# Tuning a minibinder against a STAS domain protein

Our target was a STAS domain protein from an unclassified Methanothrix.

Target sequence: MDIRESILGDVTVISISGRIDLTSVGELEARLNKAIDVSSMIVIDLEETAYISSSGLRVLLAGLKRLGRQNGHMRLAAPQLMVRNVLEISGLCNLFSIQRNLKEALDSLQAVGKIS

Starting minibinder: SMKEFRRIARTVRKNLPEGVKAVKELIESVEDKKLKKYAEKLFSERKEKYGGNPKIWALALILTAMVIPVLMEN

Structure prediction before any mutation:
Amino acid sequence: MDIRESILGDVTVISISGRIDLTSVGELEARLNKAIDVSSMIVIDLEETAYISSSGLRVLLAGLKRLGRQNGHMRLAAPQLMVRNVLEISGLCNLFSIQRNLKEALDSLQAVGKIS
Amino acid sequence: SMKEFRRIARTVRKNLPEGVKAVKELIESVEDKKLKKYAEKLFSERKEKYGGNPKIWALALILTAMVIPVLMEN
Repeated sequence: MDIRESILGDVTVISISGRIDLTSVGELEARLNKAIDVSSMIVIDLEETAYISSSGLRVLLAGLKRLGRQNGHMRLAAPQLMVRNVLEISGLCNLFSIQRNLKEALDSLQAVGKIS
Repeated sequence: SMKEFRRIARTVRKNLPEGVKAVKELIESVEDKKLKKYAEKLFSERKEKYGGNPKIWALALILTAMVIPVLMEN
């Protein structure tokens, strides 16, 4: 698993490639928590994410809750079919804001910033 | 808790009817009224959509057992 961070204005983009499983979820949790420490707008770019375990979903959900408590926002961008299916089977599609690609995720956060 | 989630996940993999019962008991144990109603709705919708496919239903049950403790924790 590889994690890349990009800062685009007020938004931190966390791009994840490969598999989010028990052996790699600890790195994701540490990097996500650090990003939330300094940014209220997080995009998780899932375009290159091949697999996510229940522990990975737990980390993303915990991050969403933490952002919610500080009036922040999270977007999931570009989940592939397998990851999308797991999100649907878990019912987490109703809790996350899922966008088809990174551009749409970024645009949706721009709209939030203009309203507040 | 994560310990209770792991127990339920093992139960679901071993014996699906007992796994269903264990998830229902988890939901019944939720004290927060709004969270309990959410968990009941989640369970009911996953059962309706996936209950006819044992492998997918088992996965849905395991994921439900993960989601509820996370939402109870802050």

All structures here, and all verdicts on whether binding rose, fell or held, were computed rather than measured.

## Trial 1: N74W

We begin with N74W, which gave a large predicted loss. The binder's terminal asparagine had hydrogen-bonded to target K65, whereas tryptophan lay against target L64 and K65. Binder E73 gained a salt bridge to K65, but V70 and L71 lost their backbone hydrogen bonds to it, and Y38 left target L95. The bulky ring may have unsettled this end of the interface.

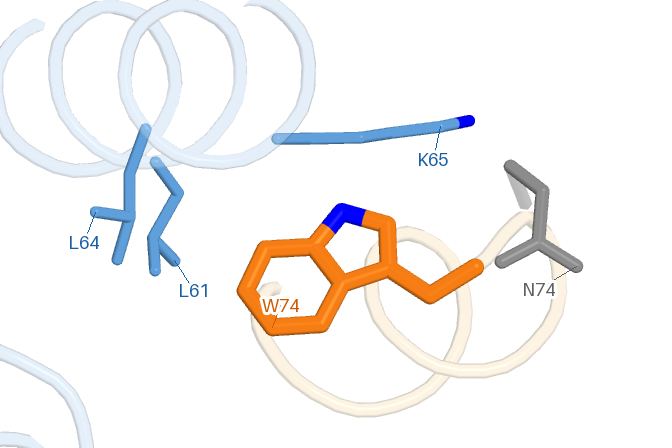
N74W near target L61, L64 and K65, with the old binder laid onto the new pose (old side chain gray, new orange, target blue). The close-ups each come from a single predicted structure, whose polar contacts are dashed; the text follows the consensus of the predictions, so the two can differ.

## Trial 2: V70T

V70T was predicted to be beneficial and became the running best. In helix 4, valine had touched target R58 and L61, with a backbone hydrogen bond to K65. Threonine kept all this and added target A62, while binder L71 settled against K65. A similar shape with a hydroxyl may suit this partly polar patch.

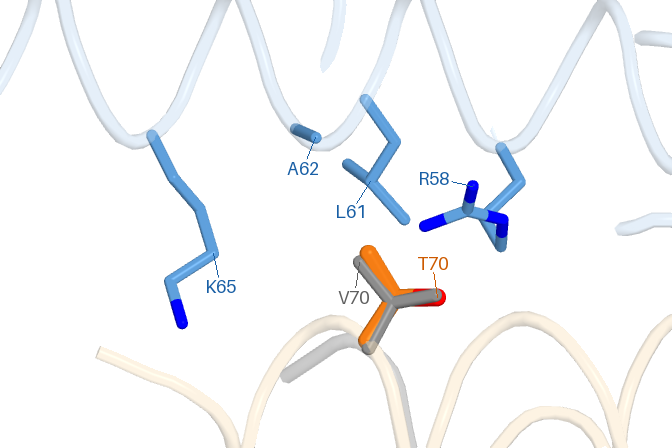
V70T beside target R58, L61, A62 and K65.

## Trial 3: Y38L

With Y38L, predicted binding was much weaker. The helix 3 tyrosine had rested on target L95, and the variant could not be placed reliably. Leucine is a reasonable partner for another leucine, so the contacts leave this loss unexplained.

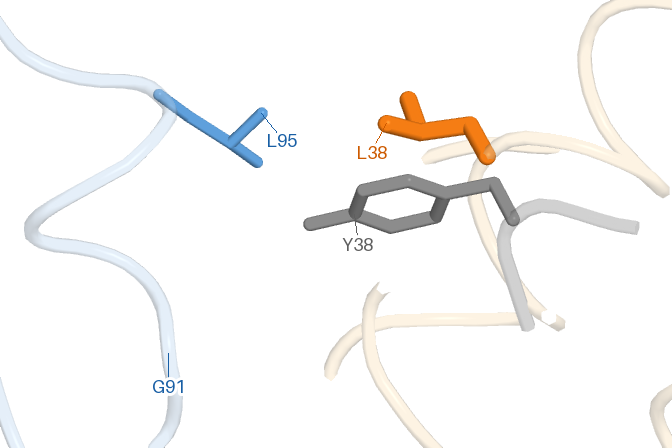
Y38L near target G91 and L95.

## Trial 4: M2N

M2N was predicted to be neutral, and the running best stood. Methionine in helix 1 had leaned on target R58, which the shorter asparagine only grazed. That contact apparently contributed little.

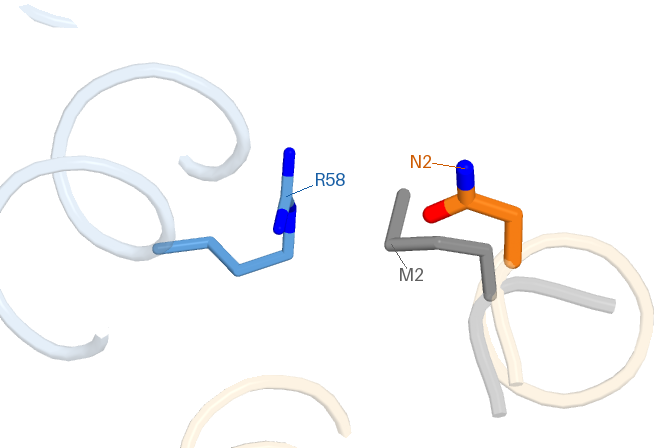
M2N beside target R58.

## Trial 5: Y38F/R46Q/A60V

Y38F/R46Q/A60V came out far behind in the prediction. F38 still met target L95. In helix 3, R46 had skimmed target residues 88 to 91, and glutamine now hydrogen-bonded to the backbone of E88 and I89. V60, like alanine, only brushed target I89, while binder I56 lost its contact there. New hydrogen bonds were not enough, though we cannot single out a culprit.

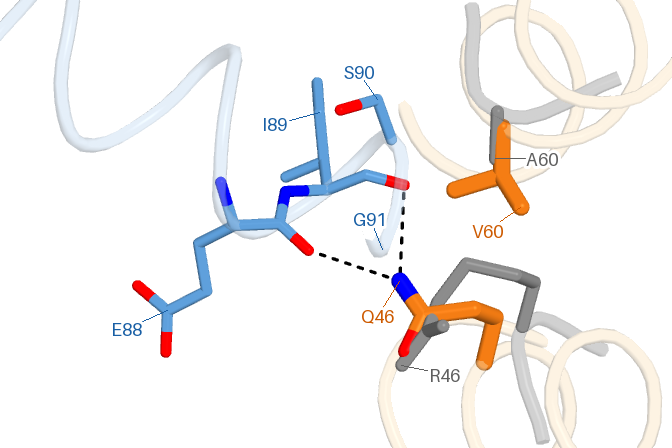
R46Q and A60V near target E88, I89, S90 and G91.

## Trial 6: F5W/Y50K/T70D

F5W/Y50K/T70D was predicted to destabilize the complex severely, and no dependable pose emerged. Binder F5 had only grazed target S54, but Y50 had covered target I89 and T70 had sat against L61. Putting charges beside both hydrophobic residues is a plausible cause.

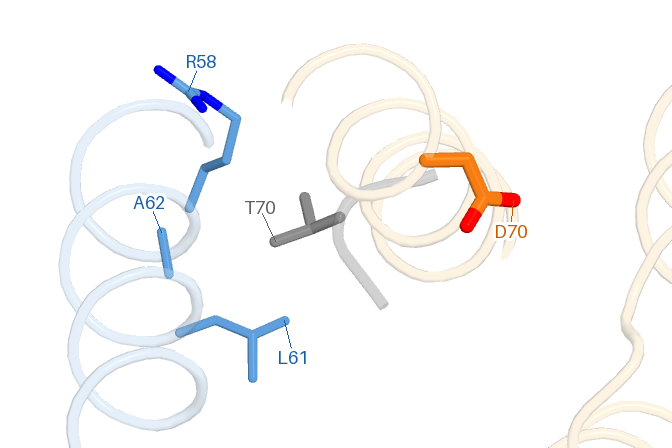
T70D near target R58, L61 and A62, with the variant laid onto the earlier pose.

## Trial 7: F5Y/Y50H/L71Q

A large predicted loss followed F5Y/Y50H/L71Q, whose placement was uncertain. Binder Y50 had contacted target I89, and L71 had contacted target L61 and K65. Histidine and glutamine offer less nonpolar surface, which may have hurt at either site, although the hydroxyl added at position 5 cannot be ruled out.

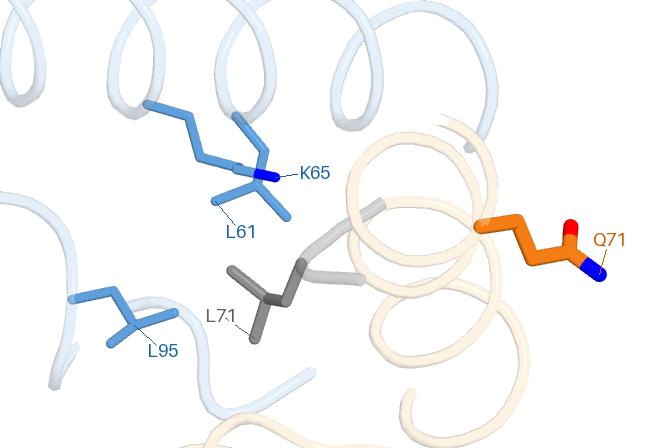
L71Q near target L61, K65 and L95, with the variant laid onto the earlier pose.

## Trial 8: R46K

R46K was predicted to be deleterious. Lysine kept the positive charge and even made a hydrogen bond to the backbone of target E88, which arginine had only skirted. Charge alone was therefore insufficient. Perhaps arginine's broad guanidinium group better suits the exposed backbone at this helix end.

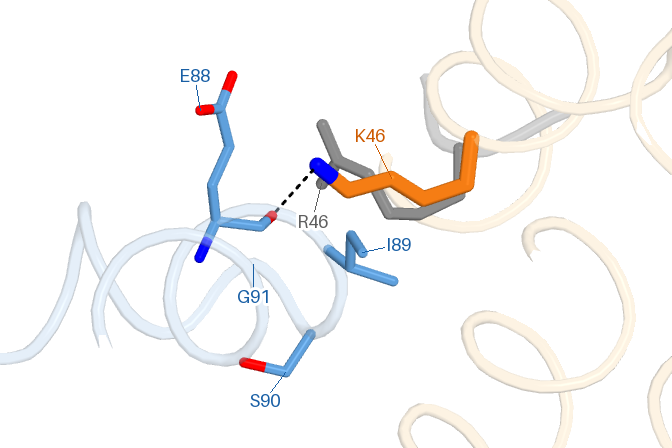
R46K near target E88, I89, S90 and G91.

## Trial 9: L63M

L63M came out behind in the prediction. In helix 4, leucine had touched target S54, I89 and S90, and methionine traded I89 for L57. Binder R46 reached target G91 and N74 gained a backbone hydrogen bond to R69, but T70's hydrogen bond and L71's side-chain contact with K65 disappeared. The longer, flexible side chain may have seated the helix less well.

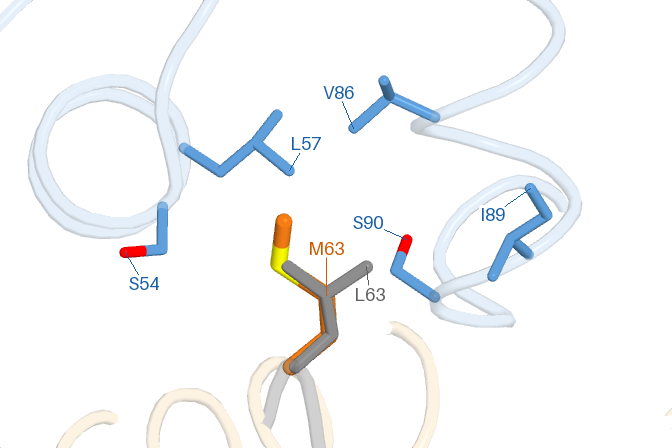
L63M among target S54, L57, V86, I89 and S90.

## Trial 10: M2N/Y38F/T70V

M2N/Y38F/T70V left predicted binding about the same, so we kept the running best. N2 again only grazed target R58, F38 held target L95, and binder L42 met target G91, while L71 stopped resting against K65. Notice that valine retained all of threonine's contacts, including target A62. That contact did not need the hydroxyl, and threonine's advantage may depend on context.

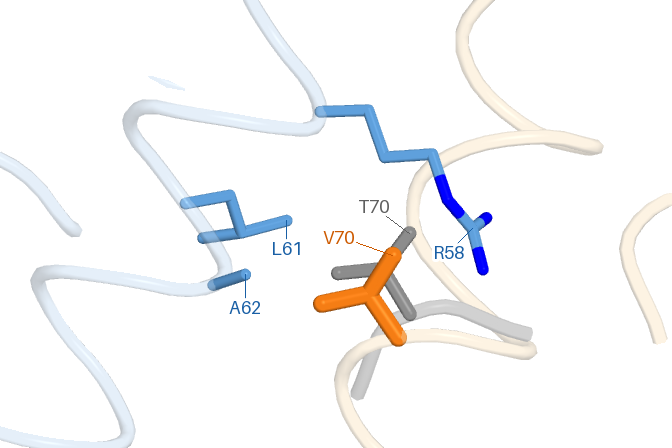
T70V beside target R58, L61 and A62.

## Trial 11: M2E/L59K/E73L

For M2E/L59K/E73L, predicted binding was weaker. E2 turned methionine's contact with target R58 into a salt bridge, and L73 preserved the backbone hydrogen bond to K65. K59 still touched target I89, but brought a charge to a hydrophobic spot, a possible cost. Binder N74 gained a backbone hydrogen bond to target R69, while T70's hydrogen bond and L71's packing with K65 were lost.

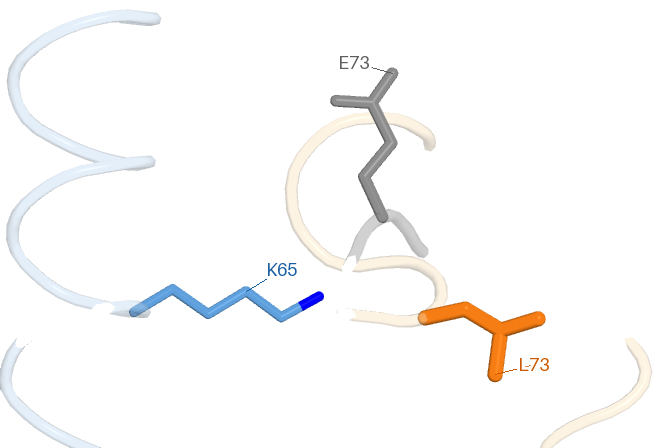
E73L beside target K65.

## Trial 12: L63R/L71Y/N74M

L63R/L71Y/N74M was predicted to be strongly deleterious, with no trustworthy pose. Binder N74 had been only marginally near target K65 and R69, but the leucines had fitted against target I89 and L61, respectively. A charge at 63 or a bulky ring at 71 could each have disrupted that fit.

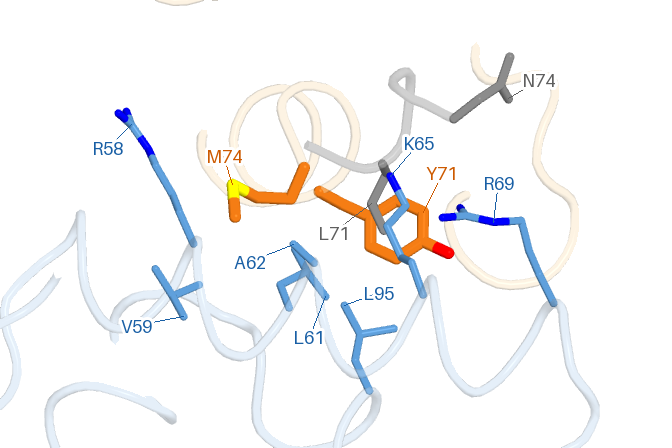
L71Y and N74M near target L61, A62, K65 and R69.

## Trial 13: F5A/L59K/A60Q

F5A/L59K/A60Q fell far behind in the prediction and could not be docked convincingly. Binder L59 had lain against target I89, with A60 just at its edge, and both became long and polar. Removing the ring of F5, which scarcely reached the target, might also have loosened the binder's own fold.

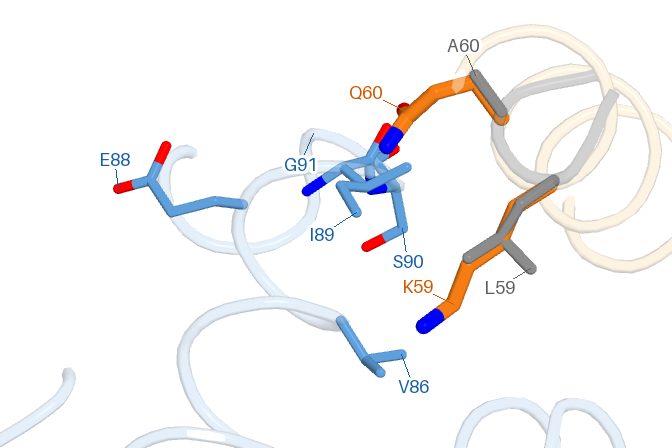
L59K and A60Q near target V86, E88 and I89, with the variant laid onto the earlier pose.

## Trial 14: F5A/I56V/L59F

F5A/I56V/L59F produced a predicted loss. A5 gave up the faint contact with target S54, V56 kept target I89, and F59 spanned both I89 and V86. Binder L42 and R46 met target G91, but M66 left target L57 and L71 no longer lay against K65. Extra contact at one end of helix 4 may have come at the other end's expense.

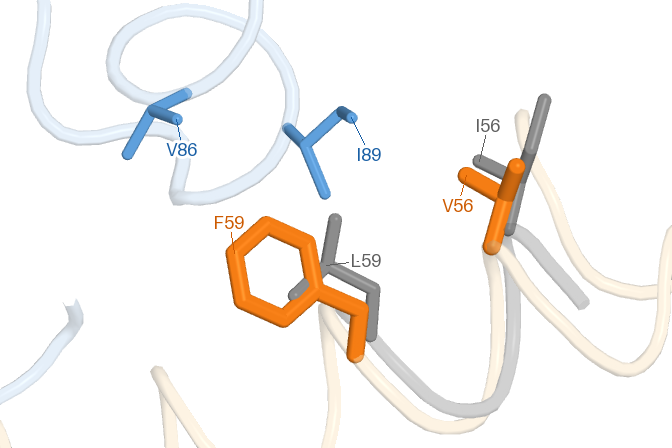
L59F and I56V beside target V86 and I89.

## Trial 15: R46E

On its own, R46E was predicted to destabilize the complex greatly, leaving no reliable pose. Arginine had hovered near target E88 and the neighboring backbone carbonyls, where a negative charge would probably be repelled. Even a lightly contacting residue can matter.

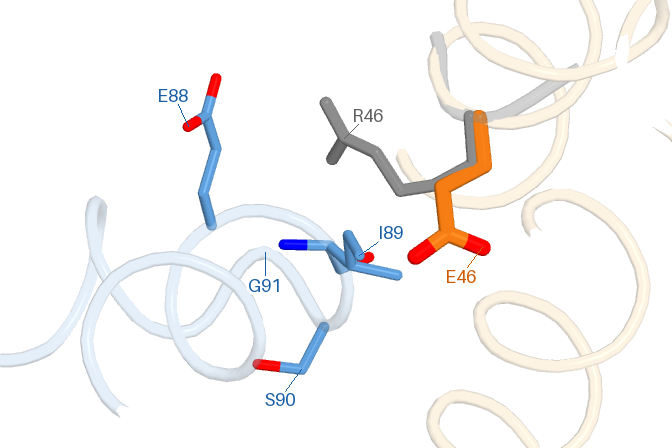
R46E near target E88, I89, S90 and G91.

## Trial 16: A60S

Predicted binding was weaker with A60S. Both side chains made only glancing contact with target I89, so the contacts offer no explanation. Serine's lower helix propensity, or a poorly satisfied hydroxyl, might be responsible.

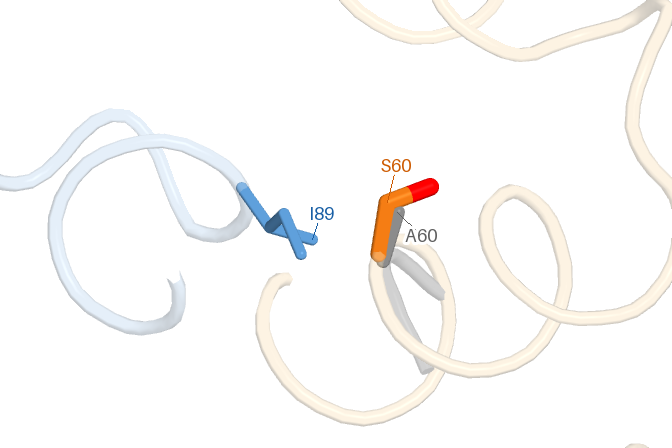
A60S near target I89.

## Trial 17: E73F

E73F brought a large predicted loss. In the binder's tail, glutamate had made a backbone hydrogen bond to target K65. Phenylalanine instead lay against target R58 and L61, and the binder adopted a different pose. The ring may have competed for the surface that helix 4 had occupied.

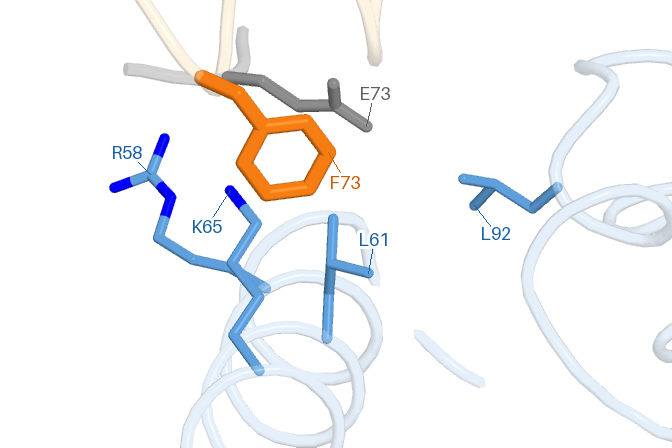
E73F near target R58, L61, K65 and L92, with the old binder laid onto the new pose.

## Trial 18: Y38Q/Y50N/L71F

Y38Q/Y50N/L71F was predicted to be highly deleterious, and its pose was unresolved. The binder's tyrosines had covered target L95 and I89, and amides are poor substitutes on such greasy surfaces. Phenylalanine also added bulk where L71 had met target L61. Any of these could have contributed.

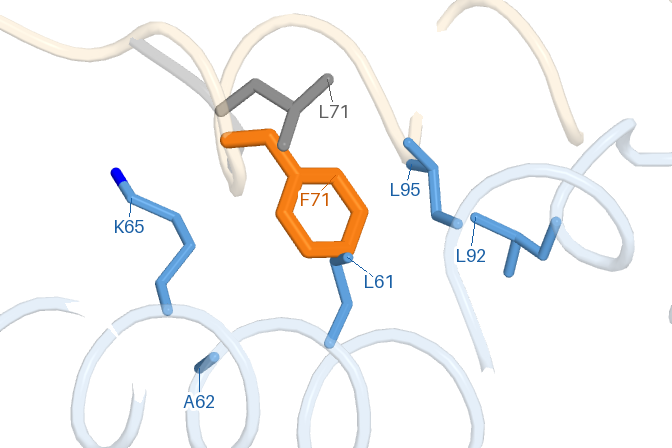
L71F near target L61, K65, L92 and L95, with the variant laid onto the earlier pose.

## Trial 19: K34E/Y38L/P69L

K34E/Y38L/P69L was predicted to stabilize the complex and became the running best. L38 took over tyrosine's contact with target L95. Binder L42 met target G91 and R46 hydrogen-bonded to the backbone of I89, although L63 lost I89 and L71 lost K65.

Recall that Y38L alone had been a large predicted loss. Positions 34 and 69 had no consistent target contact before or after, so their influence was presumably indirect. Replacing proline may have regularized helix 4, but neither mutation was tested separately.

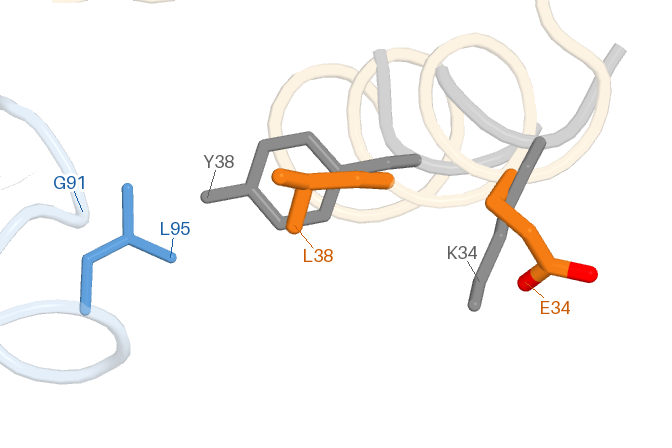
Y38L and K34E near target G91 and L95.

## What the predictions favor

The best design overall carried K34E/Y38L/P69L/V70T. It came out ahead of the start in the prediction, with a confidently modelled interface.

Final minibinder: SMKEFRRIARTVRKNLPEGVKAVKELIESVEDKELKKLAEKLFSERKEKYGGNPKIWALALILTAMVILTLMEN

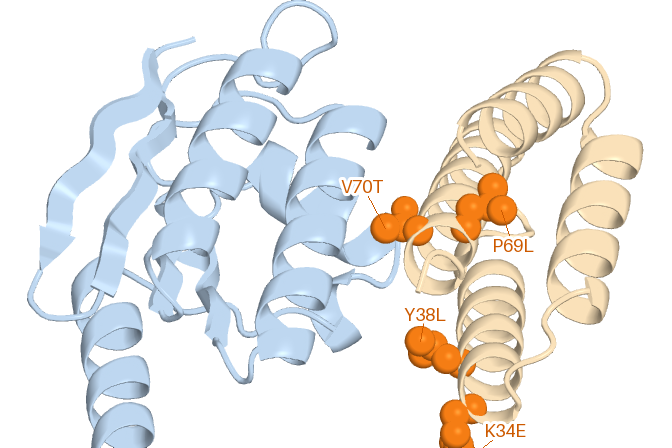
The final complex, with the target pale blue, the binder pale orange and side chains that differ from the start as orange spheres.

So what does this target want? The predictions favor a hydrophobic face built from helices 3 and 4. Binder Y50, I56 and L59 surrounded target I89, with a small alanine at 60 preferred to serine. Leucine at 63, preferred to methionine, met target S54 and S90, while M66, V67 and L71 covered target L57, L61 and L92. Target L95 took a hydrophobic partner at binder position 38, though leucine was favored only alongside K34E/P69L.

Around that face, the predictions favor arginine at 46 by the backbone of target I89, and a compact, branched residue at 70, with threonine ahead of valine when compared alone. Binder K49 paired with target E88 but was never varied. Binder T70 and E73 held target K65 through backbone hydrogen bonds, whereas the side chain at position 2 seemed to matter little.

The predictions argue against an acid at 46 and large aromatics at 73 or 74. Less certainly, since those mutations came in groups, they discourage polar or charged replacements on the hydrophobic face. And an added hydrogen bond or salt bridge was, by itself, no guarantee of a predicted gain.